# Minibinder against a 3'-5' exonuclease: what each substitution did at the interface

## The two chains and the site

Target, 3'-5' exonuclease (possibly one domain of it): MVAFDVETPNSRGDRICSAGLTVIENNRVVQTTEIRINPEAEFDWRCIRVHGIRPQDVEDEPAFPEVWDRIRDIMENSVILAHNATFDLGVLKRLLDHYELDFHPVRYADTLTISRAVYGKTMPNHKLGTLCAELGIPLDAHQAGSDSFGCAELYLRMQETAGSLTSFDRVYRFF
Binder, starting design, 67 residues: QKRLTIKINFHAENDAEARAVAAELLEAARAHAERSGNERLLDAKLEQLSPTRWRFVQRSLVKERRQ

The predicted pose of the binder on its target:
Amino acid sequence: MVAFDVETPNSRGDRICSAGLTVIENNRVVQTTEIRINPEAEFDWRCIRVHGIRPQDVEDEPAFPEVWDRIRDIMENSVILAHNATFDLGVLKRLLDHYELDFHPVRYADTLTISRAVYGKTMPNHKLGTLCAELGIPLDAHQAGSDSFGCAELYLRMQETAGSLTSFDRVYRFF
Amino acid sequence: QKRLTIKINFHAENDAEARAVAAELLEAARAHAERSGNERLLDAKLEQLSPTRWRFVQRSLVKERRQ
């Protein structure tokens, strides 16, 4: 399984300035990868306030087509986890469309949907940051891909609580 | 030319385990650069973040796509 998170330069939802990918193998987080990306788009200051990535931080990074094969290779043959998954997968879809790139359908599970079923009203809300804080999942402000790590750890904790979560698997089509 | 930086965080109990993981990541980075034909590995380094948390940082030059 691979947890996937993106940061966006603006609210158009068709570009990314960062991708985080956290790999789960044998019910354990094994690695978290962060890639900074030149979005080739204007930045909204409100987005900068959320993730701290400024235009100057990524102006020398490759654009998405130059790094897509690395991201694809990590995601390939895995169930994709994301918190509010249609957001991150939707951004990826529009990004692929923009650059005329392809991706096959993926199996995915939305940790927001799962958390509502597993925890319900026992949590104050189902935001990733709130769930991680309540469960004692560390968010390392200095680690890349922090949200993808939190998403992966959250999935593992929910699996410990509720058993198998494979009934939440869905298919996402990029065409 | 663009400079690609990839950061990979992982868990290892000690230096020997961390170096073994880093060696695997380095080999993967070299294999990818050879397959791509437009990427050249510049360097890689292993950083310790805590007694059990580690970061592998690789840097490459990537040939820009034609505009």
């Amino acid at each position: 399984m691979v947890a996937f998170d993106v940061e966006t330069p603006n609210s158009r939802g068709d570009r990314i300035c960062s991708a985080g990918l956290t790999v789960i193998e044998n019910n354990r987080v094994v690695q978290t990868t962060e890639i900074r990306i030149n979005p080739e788009a204007e930045f909204d200051w409100r987005c900068i306030r959320v993730h701290g990535i400024r235009p100057q931080d990524v102006e020398d990074e490759p654009a998405f087509p130059e790094v897509w094969d690395r991201i694809r290779d990590i995601m390939e043959n895995s169930v994709i986890l994301a918190h509010n998954a249609t957001f991150d997968l939707g951004v990826l879809k529009r990004l692929l469309d923009h650059y005329e790139l392809d991706f096959h359908p993926v199996r995915y599970a939305d940790t927001l949907t799962i958390s509502r079923a597993v925890y319900g009203k026992t949590m104050p809300n189902h935001k990733l940051g709130t769930l991680c804080a309540e469960l004692g999942i560390p968010l390392d402000a200095h680690q890349a891909g922090s949200d993808s790590f939190g998403c992966a750890e959250l999935y593992l904790r929910m699996q410990e609580t509720a058993g198998s979560l494979t009934s939440f698997d869905r298919v996402y089509r990029f065409f | 030319q663009k400079r690609l930086t990839i950061k990979i965080n992982f868990h290892a109990e000690n230096d020997a385990e961390a170096r073994a993981v880093a060696a695997e990541l380095l080999e993967a980075a070299r294999a990818h650069a050879e397959r791509s034909g437009n990427e050249r590995l510049l360097d890689a380094k292993l950083e310790q973040l805590s007694p059990t948390r580690w970061r592998f940082v690789q840097r490459s030059l990537v040939k820009e796509r034609r505009q």

Enzymes of this class trim nucleic acids from the 3' end. The site has three parts: a strand running V30 to R36, a loop region with the acidic residues E40, E59, D60 and E61 followed by P62 and A63, and a helix carrying E66, V67, R70 and D73.

The starting binder laid its strand 1 against the first two parts. The backbones of R3, K7 and N9 paired with those of the target's D60, E34 and T32. Between them, I6 and I8 packed on I35, R70, Q31 and T33, while K2 reached the acidic loop. H32 on helix 1 and E39 on strand 2 both met the target's R70, and V62 and R65 sat by E66.

Nobody measured binding here: the structures and the effects described are all computed by a prediction model. Each round changed the current lead, meaning the best design so far.

## Strand 1, strand 3 and the loop after it

The first round combined N9H on strand 1 with V62N on strand 3. The interface score for the pair was likely worse than that of the current lead, so the starting design stayed. N9 had paired with the target's T32 through its backbone, and V62 had packed on E66. Neither new side chain was placed confidently, so the contacts can't explain the drop. One possibility is that polar N62 gave up some of valine's greasy contact.

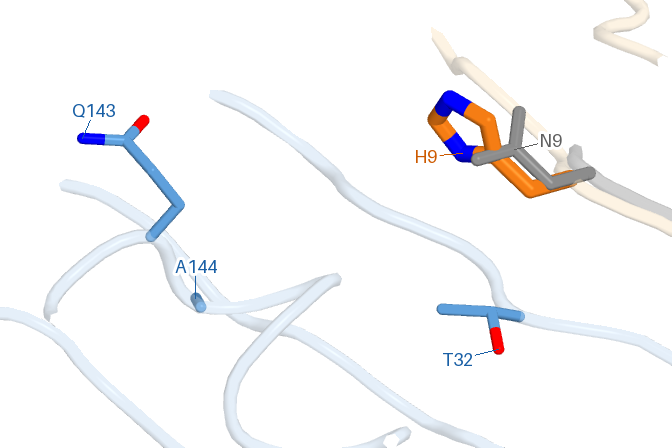
Close-up of N9H with the target's T32, Q143 and A144; the old side chain is gray, the new one orange and the target blue. Dashes in these pictures mark polar contacts in a single prediction; the text follows the consensus of the predictions, so the two can differ.

Next came K7Y on strand 1, R35Q on helix 1 and E64I in the loop after strand 3. Together they were predicted to render the binder about as potent as the current lead, and they were not kept. Y7 kept the backbone pairing with E34 and packed on it as well. Position 35 had no steady contact before or after, while I64 packed on E66, where E64 had made only slight contact. T5 gained a hydrogen bond to E61, but H32 lost one to D69. These small gains and losses may simply have cancelled.

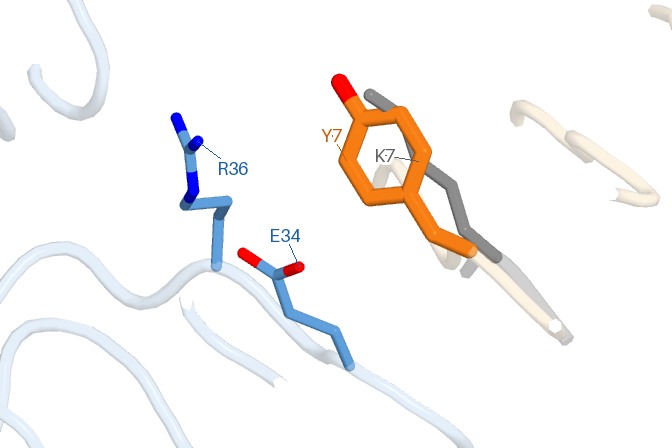
Close-up of K7Y with the target's E34 and R36.

## Helix 1 and strand 2, facing R70

This round paired H32N with A33V, neighbors on helix 1. With both present, the binder's hold on the target was predicted to tighten by a large margin, and the pair became the current lead. The direct contacts don't readily say why: N32 still packed on R70 but lost histidine's hydrogen bonds to D69 and R70, and V33 only grazed R70. Elsewhere, R35 formed a salt bridge with D73 and N38 a hydrogen bond to E66. Those new polar contacts may have helped, but neither substitution can be credited alone.

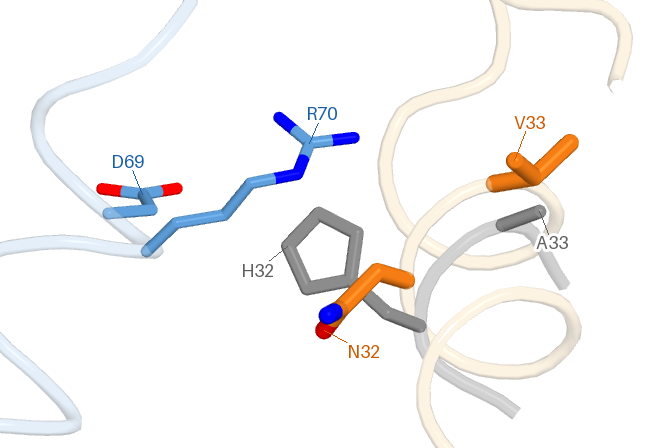
Close-up of H32N and A33V with the target's D69 and R70.

E39R on strand 2 was then tried with E64I. Scoring suggested far poorer binding to the target, and the lead was unchanged. E39 had made a salt bridge with R70. R39 found a hydrogen bond to the backbone of E66 and a salt bridge with D69, but it also put a positive charge close to R70, and that repulsion probably hurt. I64 lost E64's contacts with A63 and E66, and N38 let go of E66, so the blame may be shared.

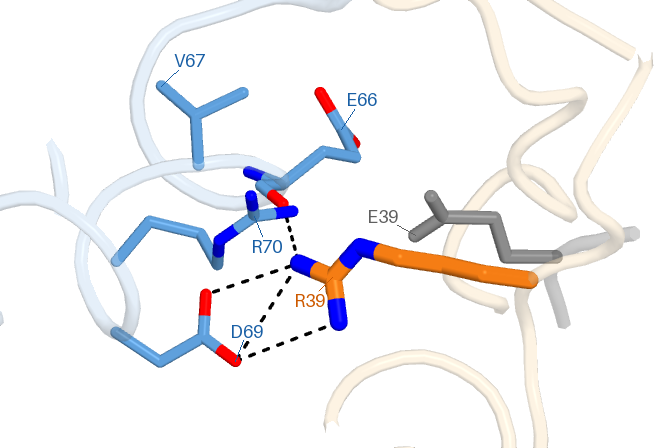
Close-up of E39R with the target's E66, V67, D69 and R70.

## Strand 1, from the acidic loop to the strand pairing

So here's the deal with K2H plus T5N, both on strand 1: the model expected this variant to bind the target far worse, and it was dropped. K2's side chain had hydrogen-bonded to the backbone of E59 and packed on D60, E61 and P62, while T5's backbone had bonded to E61. Neither replacement was placed with confidence. A likely factor is that histidine carries less positive charge than lysine beside so many acids.

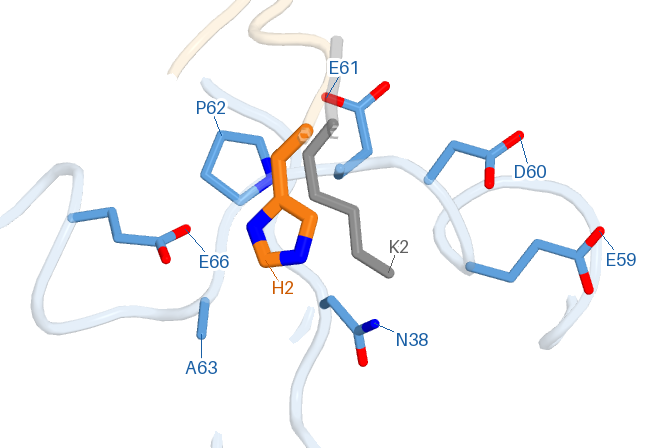
Close-up of K2H with the target's E59, D60, E61 and P62.

K7R, N9S and S50G came next, the first two on strand 1 and the third in a loop. Their interface score was likely better than that of the lead, and all three were carried forward. R7 and S9 kept their predecessors' backbone pairing with E34 and T32, and position 50 touched nothing steadily. R7 even sat near the like-charged R36. R65 gained a salt bridge with E66, which may have contributed, but the contacts don't show which substitution mattered.

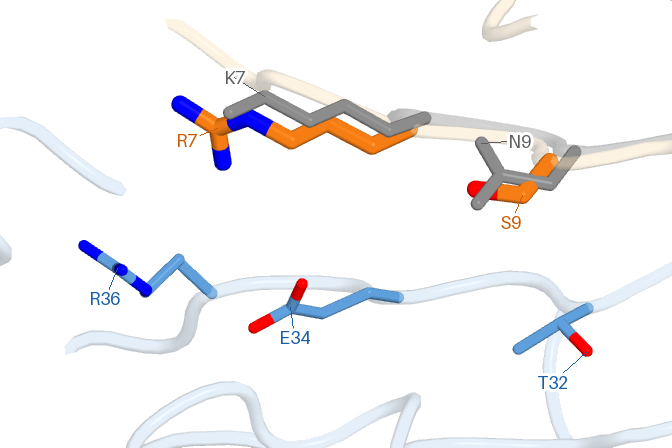
Close-up of K7R and N9S with the target's T32, E34 and R36.

R3S and I8L, on strand 1, were joined by R65F in the loop after strand 3. They were predicted to make the binder far less potent than the current lead, which stood. R3 had paired with D60 through its backbone, I8 had packed on Q31 and T33, and R65 had held E66 through a backbone hydrogen bond and a salt bridge. None of the three new residues had a trustworthy position. Phenylalanine can't replace arginine's charge next to E66, a plausible part of the loss.

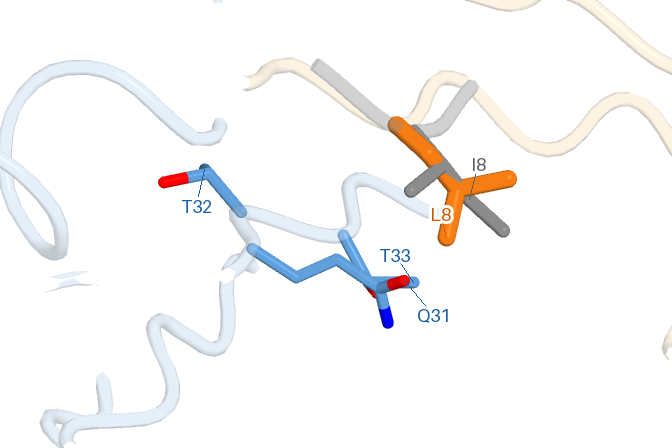
Close-up of I8L with the target's Q31, T32 and T33.

## Position 7 and the arginines of the last loop

With R7N on strand 1 and R65I in the last loop, the binder's hold on the target was expected to loosen badly, and the lead stayed. N7 kept the backbone pairing with E34 and removed the like charge near R36, so relieving that crowding did not rescue the design. I65 packed on the target's P65 and E66 and kept the backbone bond, but had no charge to offer E66, which probably cost something. R66 newly packed on Y99, while N38 lost its bond to E66.

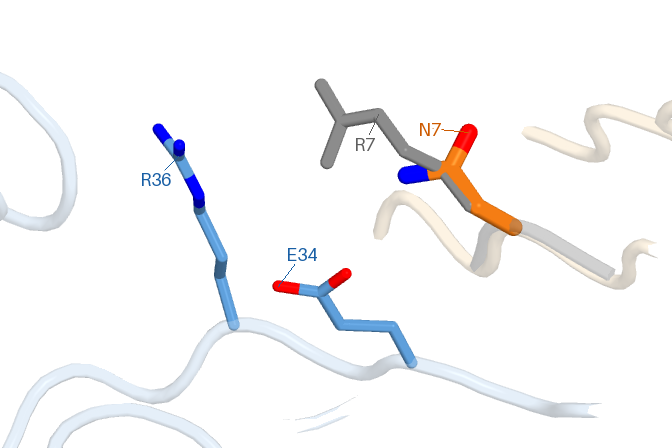
Close-up of R7N with the target's E34 and R36.

R7K was next combined with R35Q on helix 1 and R66E in the last loop. Scoring suggested poorer binding to the target, so none was adopted. K7 kept the pairing with E34. The larger changes were electrostatic: Q35 lost the salt bridge with D73, and E66 of the binder lost the one R66 had made with the target's E40. Giving up two opposite-charge contacts is a reasonable explanation. N38's bond to the target's E66 went too.

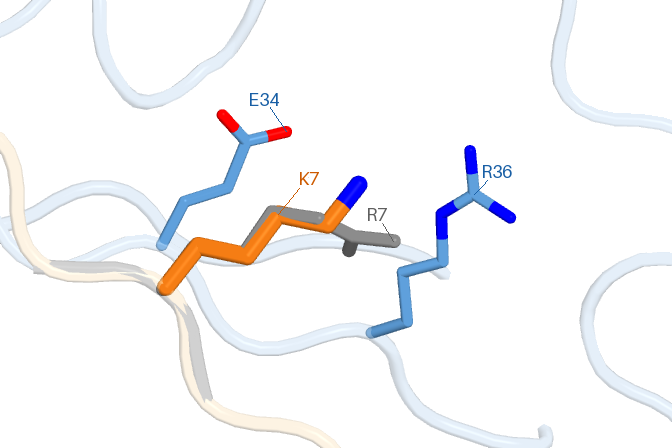
Close-up of R7K with the target's E34 and R36.

## Strand 1 with helix 1 and strand 3

So here's the deal with S9N, N32H and R53Q together: the variant was predicted to bind the target far worse, and the lead held. Two of these restored starting residues. N9 paired with T32 just as S9 had, H32 packed more fully on R70 than N32 did, and position 53 on strand 3 had no steady contact either way. N38 lost its bond to E66, and R65 switched its salt bridge from E66 to D69. These shifts don't clearly account for so large a drop.

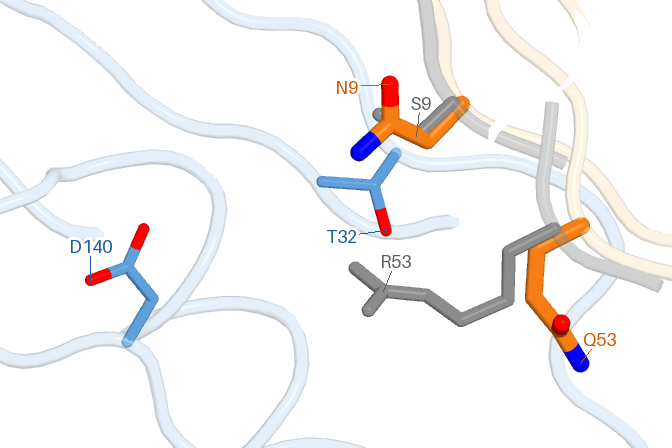
Close-up of S9N and R53Q with the target's T32 and D140.

L25V on helix 1, R55F on strand 3 and R65H in the last loop followed. Their interface score was likely far worse than that of the current lead, and they were discarded. L25 had only brushed Q31, and R55 only Q143, whereas R65 had the backbone bond and salt bridge with E66. No replacement was confidently placed. Histidine's weaker positive charge beside E66 may be one cause, though the three changes can't be separated.

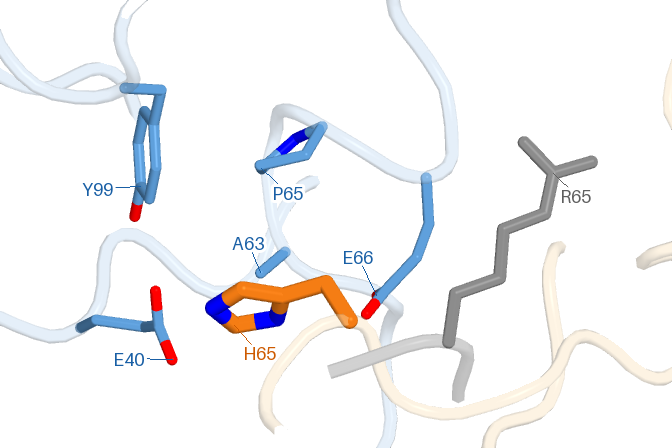
Close-up of R65H with the target's E40, A63, P65, E66 and Y99.

## Strand 2 beside E66 and R70

This round held E24R on helix 1, E39Q on strand 2 and Q58T on strand 3. They were predicted to make the binder more potent than the current lead, and all three were carried forward. Positions 24 and 58 touched nothing steadily before or after. E39 had a salt bridge with R70; Q39 instead hydrogen-bonded to R70 and to the backbone of E66. A neutral side chain may suit a spot with both a positive and a negative neighbor. The R65 salt bridge with E66 disappeared, so the gain did not depend on it.

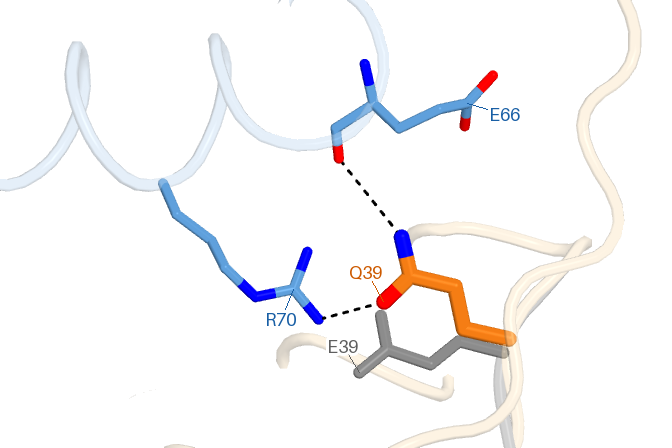
Close-up of E39Q with the target's E66 and R70.

## Strand 1 from end to end

K2Y, R7Q and S9L changed three strand 1 positions at once. With them present, the binder's hold on the target was predicted to loosen greatly, and the lead was kept. Y2 still packed on D60, E61 and P62 but lost lysine's hydrogen bond to the backbone of E59. Q7 and L9 kept their backbone pairing and added packing on A144 and Q143, and R65 regained its salt bridge with E66. More contact did not mean a better prediction; losing K2's positive charge among the acids is a likely contributor.

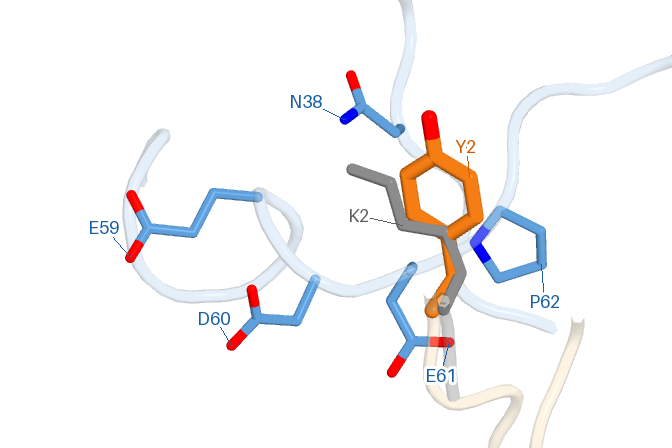
Close-up of K2Y with the target's E59, D60, E61 and P62.

## Helix 1 and its surroundings

E34R on helix 1 was tried with R53Q on strand 3. Scoring suggested essentially unchanged binding to the target, and the lead was left as it was. Neither position had a steady target contact before or after, which fits the flat result.

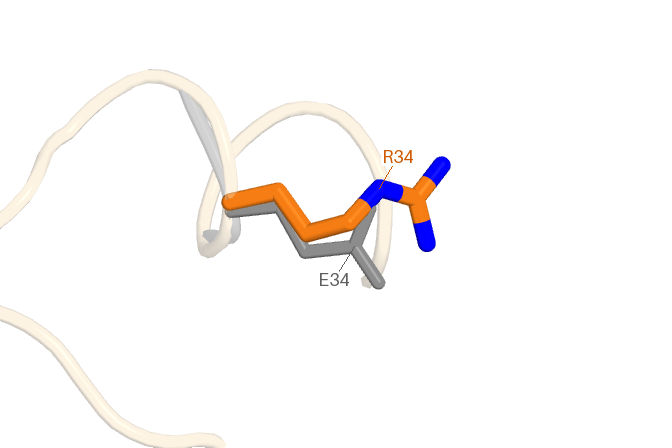
Close-up of E34R, with no target residue close enough to be drawn.

So here's the deal with R7K plus L25S, on strand 1 and helix 1: the variant was predicted to bind the target worse, and it was not adopted. K7 again kept the pairing with E34. S25 lost leucine's slight touch on Q31, and T5 lost its hydrogen bond to E61. Serine is smaller and more polar than leucine, which may explain the lost touch, but the drop can't be pinned on either substitution.

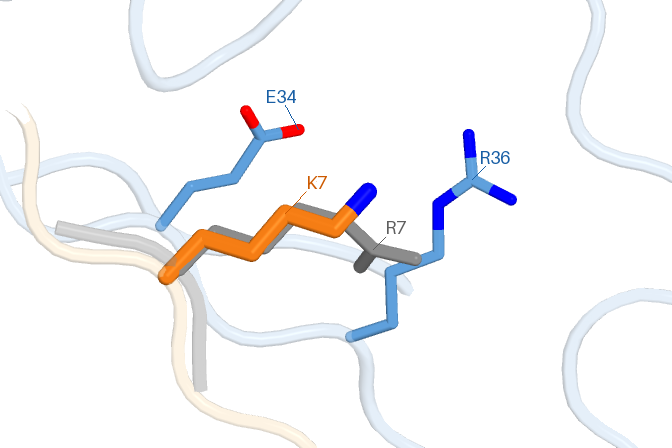
Close-up of R7K with the target's E34 and R36.

## The final design

The best design carried K7R, N9S, E24R, H32N, A33V, E39Q, S50G and Q58T, and was predicted to bind far better than the start.

Final binder: QKRLTIRISFHAENDAEARAVAARLLEAARANVERSGNQRLLDAKLEQLGPTRWRFVTRSLVKERRQ

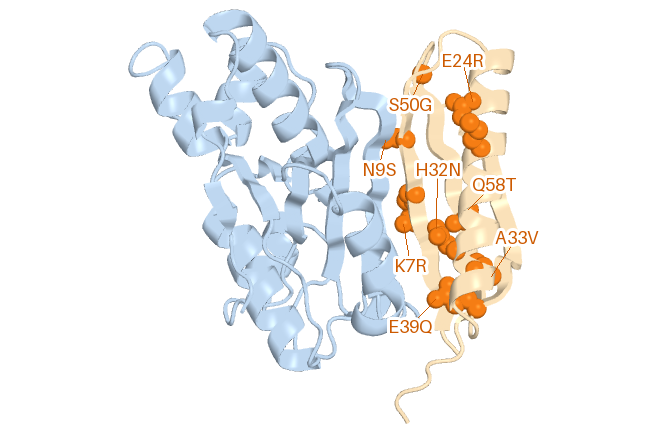
The whole final complex, with the target pale blue, the binder pale orange and the side chains that differ from the start shown as orange spheres.

## What this target wants from a binder

The predictions favor a binder strand paired with the target's V30 to R36 strand and reaching the acidic loop. That pairing runs through the backbone, so it survived many side-chain changes, including in designs that scored badly. Keeping it is not enough.

At position 2, the predictions favor lysine by E59, D60 and E61; histidine and tyrosine both appeared in much weaker variants. Positions 6 and 8 supply greasy packing, and the one change at 8 came in a poor combination. At position 7, arginine belongs to the best design, but its rivals were never tested alone. At position 9, small serine looks preferable to histidine, asparagine or leucine, with the same caution.

Facing R70, the predictions favor asparagine at 32 and neutral glutamine at 39, and advise against arginine at 39. In the last loop, arginine at 65 outlasted phenylalanine, isoleucine and histidine, although its salt bridge with E66 proved dispensable. Arginines at 35 and 66 can answer D73 and E40, so removing those charges looks risky.

Most of these lessons come from grouped substitutions. Testing them one at a time would be the natural next step.